Target, a DUF4304 domain-containing protein from Streptococcus suis: MESKEFKKIVSEVLLQNGFTIKHRKYCLEDDSLIVFINFQKSNFSNSYYINYYFMIKSLHSKIQKLVIKDKDFEGRIHHYTLSGKTSGDFNLDEVYHEDIKYSIQKGIDKKLNQHLMKE

Starting design, an 82-residue minibinder: MSKKEEILIIIDEAFEVLGKVLRRRLKIDDPEPFAISFKDSKGKIHKVSREEDLEKMSEEEIEEFLKKLKEILEELELIDKN

Computed backbone of the complex, before any changes:
């Protein structure tokens, strides 16, 4: 899978879940909190990591530009395959569209996994 | 109790309150994995989630982290009330 196609799939899911694009990052925020997500290209394989970062606004004197070094918490959206395997990276030589969509949705909202409905 | 033990307890509390806040305010149910990011007074960035991460830190770095962690928990609890 090409990098542009991968990023488009991830972007679509994030935007459908209320994220907006600010300063070249996917952001979700209220008056006290910011969550932002970015892509990180692997130095070791044809892979991406999808990182999320969280900031408590009151702990930072300036929030004019989202800076990863100012994060208070961080995490990583994992790649989940339909076969039940988990990895920290999305290897573009092995990814499947539905696995990407499932992985991003699971990383944002675990309620999708609690729904037993669907044939 | 040791400072490392106190830190691990406060980390667990911070993750619990963070989960409540994210679910209620931003509709993010359970983002995994969690780590706390800490920039010390010398500009070095630490990623702390478990005990082995603390074992790599100096006593000075642990003291700075404990102070920051208490500040984070206090702010999260305030946000959780509102």
């Amino acid at each position: 899978m090409e990098s542009k196609e991968f990023k488009k799939i991830v972007s679509e899911v994030l935007l459908q879940n209320g994220f907006t694009i600010k300063h070249r990052k996917y952001c979700l925020e209220d008056d006290s909190l910011i969550v932002f997500i970015n892509f990180q290209k692997s130095n070791f394989s044809n892979s991406y990591y999808i990182n999320y970062y969280f900031m408590i606004k009151s702990l930072h004197s300036k929030i004019q530009k989202l800076v990863i070094k100012d994060k208070d918490f961080e995490g990583r959206i994992h790649h989940y395959t339909l076969s039940g395997k988990t990895s920290g990276d999305f290897n573009l030589d092995e990814v499947y569209h539905e696995d990407i969509k499932y992985s991003i949705q699971k990383g944002i909202d675990k309620k999708l996994n609690q729904h037993l409905m669907k044939e | 109790m040791s400072k490392k033990e106190e830190i691990l307890i406060i980390i667990d509390e911070a993750f619990e309150v963070l989960g409540k806040v994210l679910r209620r305010r931003l509709k993010i149910d359970d983002p995994e994995p969690f780590a706390i990011s800490f920039k010390d007074s010398k500009g070095k960035i630490h990623k702390v989630s478990r005990e082995e991460d603390l074992e790599k830190m100096s006593e000075e770095e642990i003291e700075e982290f404990l102070k920051k962690l208490k500040e984070i928990l206090e702010e999260l609890e305030l946000i959780d009330k509102n």

The site lay on the target's strands, around a hydrophobic patch of L28, L33, V35, Y52, F54, I56 and F73. The binder covered it with helices 1 and 3, paired its first strand with target D72 and E74, and extended the loop after helix 1 toward target D109 and K110. All structures and outcomes here were computed, and none rests on a binding measurement. Mutations always refer to the binder, and each variant was compared with its parent sequence, the best design up to that point.

R25→I with I28→N brought a large predicted loss. In helix 1, R25 had formed salt bridges with target D30 and D31 and a hydrogen bond to S32, while I28 in the loop had rested against target L28 and V35. The mutations put a hydrocarbon beside acids and an amide beside hydrocarbons. Either mismatch could have mattered, but the variant had no reliable pose to examine.

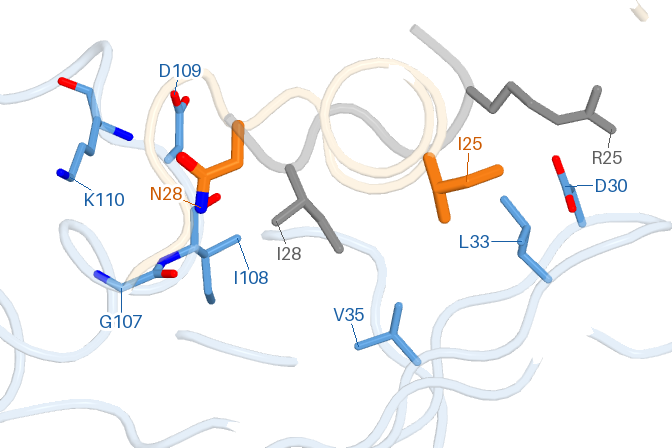
R25→I and I28→N overlaid on the parent's pose near target D30, L33 and V35, with old side chains gray, new ones orange and target residues blue. Only one of the repeated predictions is pictured each time, with dashes for its possible hydrogen bonds; the text counts only contacts that most of the models share.

I28→W with L76→F ranked worse. The tryptophan touched target F19, V35, Y52, F54 and I108 and hydrogen-bonded to the G107 backbone, but left target L28. In helix 3, F76 kept the leucine's partners, target I56 and F73. These added contacts did not explain the loss, though the larger rings may have been awkward to accommodate.

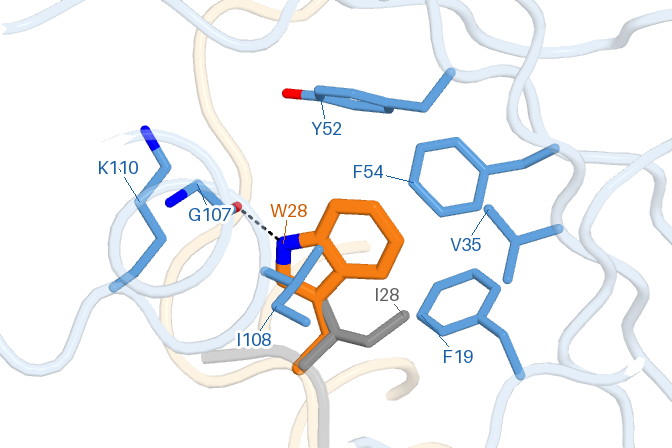
I28→W among target F19, V35, Y52, F54 and I108.

R25→N with F34→E gave a predicted gain and became the parent sequence. N25 replaced the arginine's salt bridges with a hydrogen bond to target D30. On the first strand, F34 had only grazed target E74, whereas E34 paired backbones with it, lay against G75 and hydrogen-bonded to H78. A polar residue plausibly suited this strand edge better, although the two mutations were not separated.

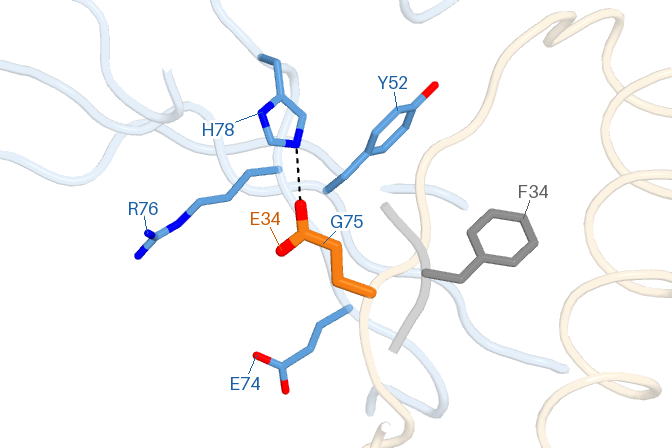
F34→E beside target E74, G75, R76 and H78.

L26→Y with E75→Q ranked far worse, and the complex could not be placed with confidence. At the end of helix 1, L26 had nestled against target L28, E29 and D30, where tyrosine may have been too bulky. In helix 3, E75 had hydrogen-bonded to target S58 and touched L59, so removing its charge was another possible cause.

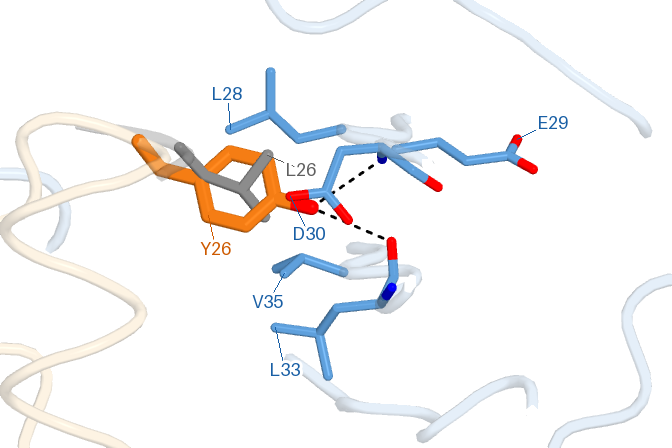
L26→Y near target L28, E29 and D30.

K27→G, D30→N and K39→R together ranked better and were carried forward. Both loop positions made only glancing contact before and after, but N30 removed a negative charge near target D109, and glycine may have let the loop turn more easily. Unlike the lysine, R39 on the first strand reached the target, forming a salt bridge with D70 while approaching the like-charged K69. No single mutation could be credited.

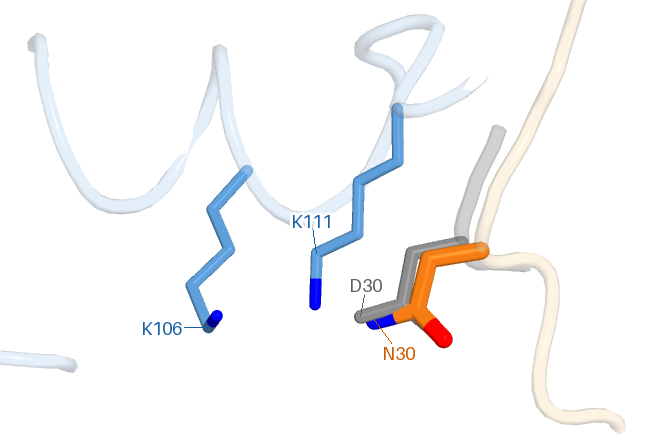
D30→N with target K106 and K111.

Combining L26→Y with S37→Y produced a large predicted loss and no dependable pose. S37 had sat in the paired strand, touching target K71, bonding to the D72 backbone and hydrogen-bonding to E74. A ring might have crowded that junction, but L26→Y had already featured in a large loss and could have been responsible alone.

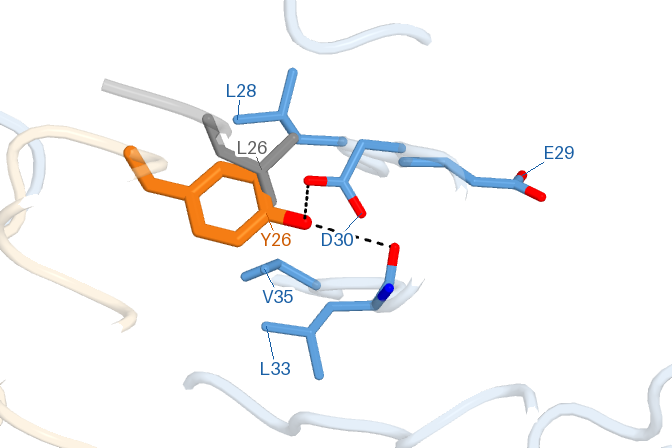
L26→Y beside target L28, D30, L33 and V35.

R23→V with I45→H left the ranking essentially unchanged, and the parent sequence stayed. Position 23 in helix 1 had no lasting target contact with either side chain. On the second strand, H45 gave up the isoleucine's contact with target K69 and merely brushed K71 and E74, suggesting that this peripheral contact mattered little.

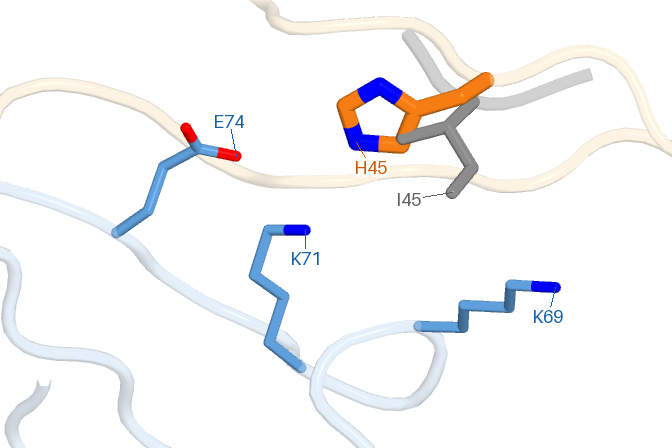
I45→H near target K69, K71 and E74.

K47→Q with E75→D also ranked about level and was not kept. Q47 on the second strand stayed against target E74 and added a hydrogen bond to it. The shorter D75 still hydrogen-bonded to target S58 and touched L59, so both positions appeared to tolerate these polar replacements.

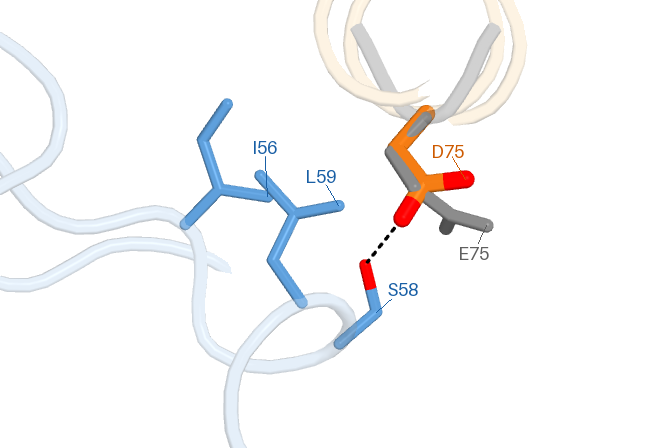
E75→D beside target I56, S58 and L59.

I36→K, K47→Y and E75→D led to a large predicted loss, leaving the binding mode uncertain. I36 on the first strand had leaned on target F73, a poor setting for a charged lysine, and Y47 put a ring where lysine had met target E74. Since D75 had just been tolerated, the other two mutations were the likelier causes.

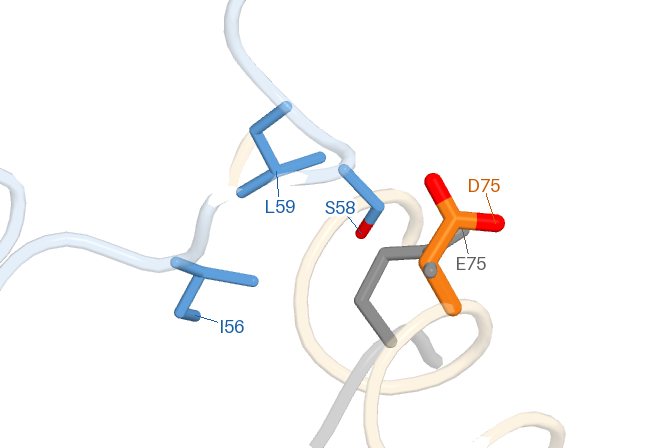
E75→D overlaid on the parent's pose, with target I56, S58 and L59.

E34→R, A35→Q and E75→D ranked far worse. Strand pairing with target E74 survived, and Q35 added a hydrogen bond to that residue. R34 still bonded to target H78 but lost the glutamate's bond to the R76 backbone, and a positive charge may have been unwelcome near that arginine. D75 slipped off target L59, and the salt bridge from binder R39 to target D70 also disappeared.

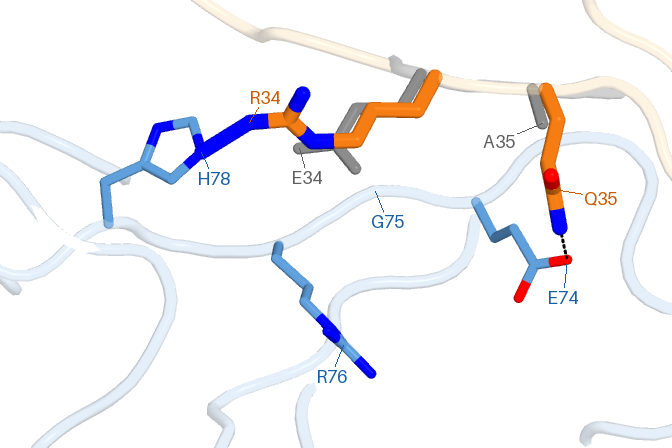
E34→R and A35→Q along target E74, G75, R76 and H78.

With I28→S, S37→F and I79→E came another large predicted loss, without a trustworthy pose. I28 had been touching target L28, V35 and I108, and I79 in helix 3 had met target S32 and L33. Polar replacements probably weakened that hydrophobic cover, while F37 removed the hydroxyl beside target E74. Their separate costs remained unknown.

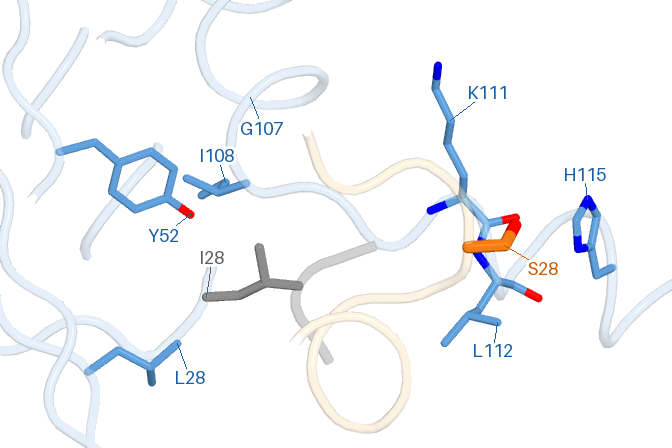
I28→S overlaid on the parent's pose near target L28, Y52 and I108.

L22→K, K47→H and K68→W ranked far worse. K22 in helix 1 still lay against target F54, bringing a charge into the hydrophobic patch, and its neighbor V21 lost touch with target L33. H47 hydrogen-bonded to target E74, and position 68 in helix 3 remained marginal. The cost of burying lysine was a plausible explanation, though it was not tested alone.

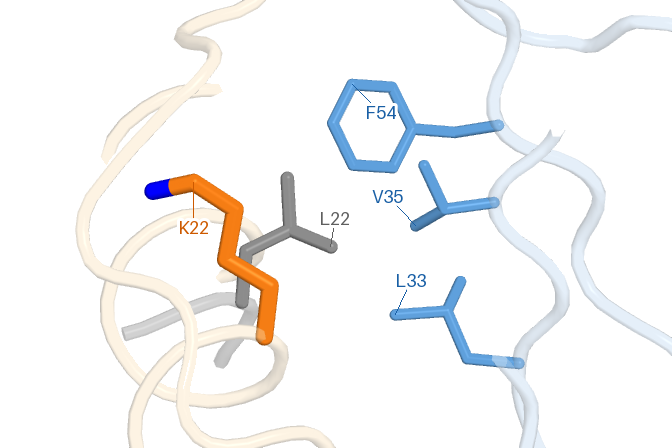
L22→K beside target L33, V35 and F54.

I28→L with P31→M yielded a predicted gain and became the new parent sequence. Binder L28 kept target L28 and V35 and exchanged I108 for F19. P31 had no persistent contact in the parent, whereas the long, flexible methionine reached target Y52, F54 and I108. Binder G27 also gained a backbone bond with target K111. Together the mutations seemed to seat the loop more fully in the hydrophobic patch.

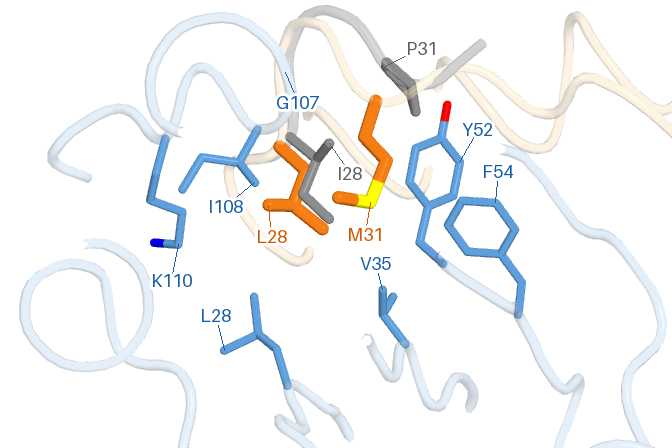
I28→L and P31→M against target L28, V35, Y52, F54 and I108.

G27→E, M31→Q and L76→F caused a large predicted loss. E27 touched target K110 but lost the glycine's backbone bond with K111. Q31, similar to methionine in length but polar, kept target Y52 and I108 and lost F54. F76 again retained target I56 and F73. The loop changes offered a likely explanation, but F76 had now appeared in two losing variants.

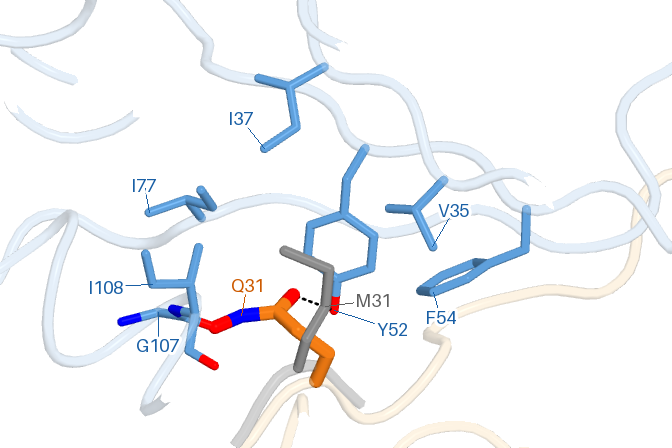
M31→Q near target Y52, F54 and I108.

L18→F with V21→I ranked worse. Both helix 1 positions kept their target partners: L33, F54 and F73 for residue 18, and L33 for residue 21. However, binder A14 lost target F73 and binder I79 lost target L33, as though the extra bulk had nudged the helices away.

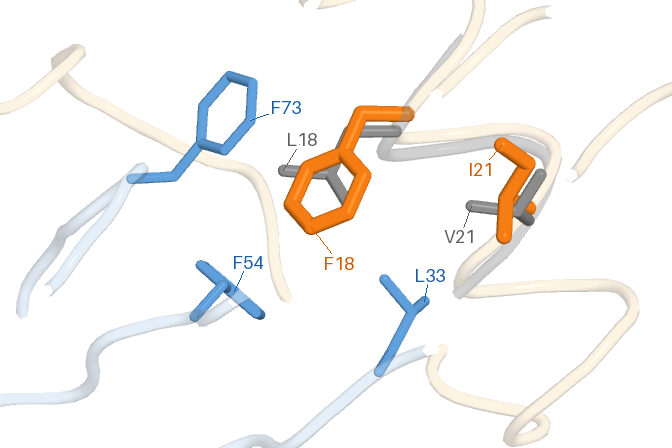
L18→F and V21→I facing target L33, F54 and F73.

A14→L, M31→G and E71→S ranked far worse. Though larger, L14 in helix 1 did not keep the alanine's contact with target F73. G31 had no side chain to fill the space among target Y52, F54 and I108, and the loop's backbone bonds rearranged. Position 71 in helix 3 only skimmed target L59 either way, making the other mutations more likely contributors.

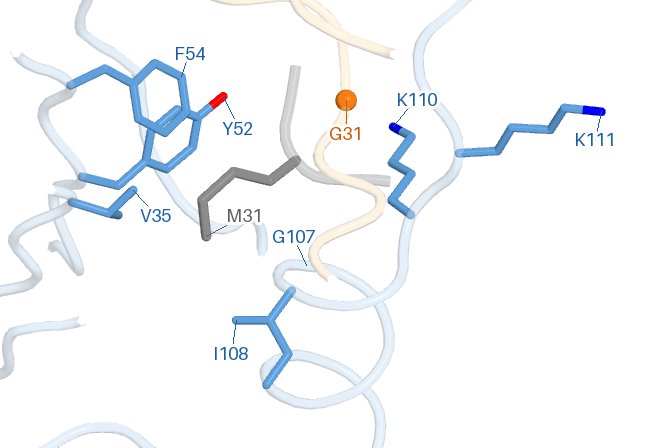
M31→G with target Y52, F54 and I108.

E32→Q with I72→V made no appreciable predicted difference, so the parent sequence stood. The loop's hydrogen bond from position 32 to target Y52 used the binder's backbone and survived the change. In helix 3, the smaller V72 still reached target L59 and F73.

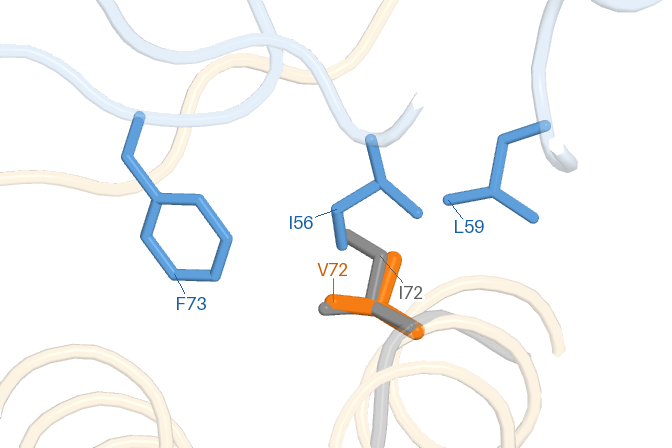
I72→V beside target I56, L59 and F73.

The best design carried R25→N, K27→G, I28→L, D30→N, P31→M, F34→E and K39→R. It ranked far better than the start and had a confidently predicted interface.

Final design: MSKKEEILIIIDEAFEVLGKVLRRNLGLDNMEPEAISFRDSKGKIHKVSREEDLEKMSEEEIEEFLKKLKEILEELELIDKN

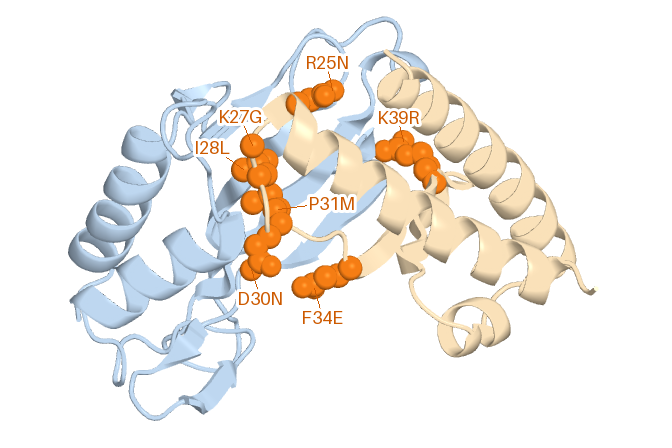
The final complex, with the target pale blue, the binder pale orange and side chains that differ from the start as orange spheres.

The predictions favored covering the target's hydrophobic patch with closely fitting, nonpolar side chains. Binder A14, F15, L18, I36, I72 and L76 surrounded target F73, while V21 and L22 met target L33 and F54. In the loop, the preferred pair was leucine at 28, against target F19, L28 and V35, and methionine at 31, against target Y52, F54 and I108.

Around this core, the favored design used glycine at 27 for a backbone bond to target K111, and asparagines at 25 and 30 near target D30 and D109. Its first strand paired with target D72 and E74, with small residues at 35 and 37 and a glutamate at 34 reaching target H78. Positions 23, 32, 45, 47, 72 and 75 tolerated some substitution.

Because mutations came in groups, the cautions apply to combinations more firmly than to single residues. The predictions disfavored variants with lysine at 22 or 36, polar residues at 28, glutamine or glycine at 31, arginine at 34, or larger aromatic side chains at 18, 26, 28, 37 and 76.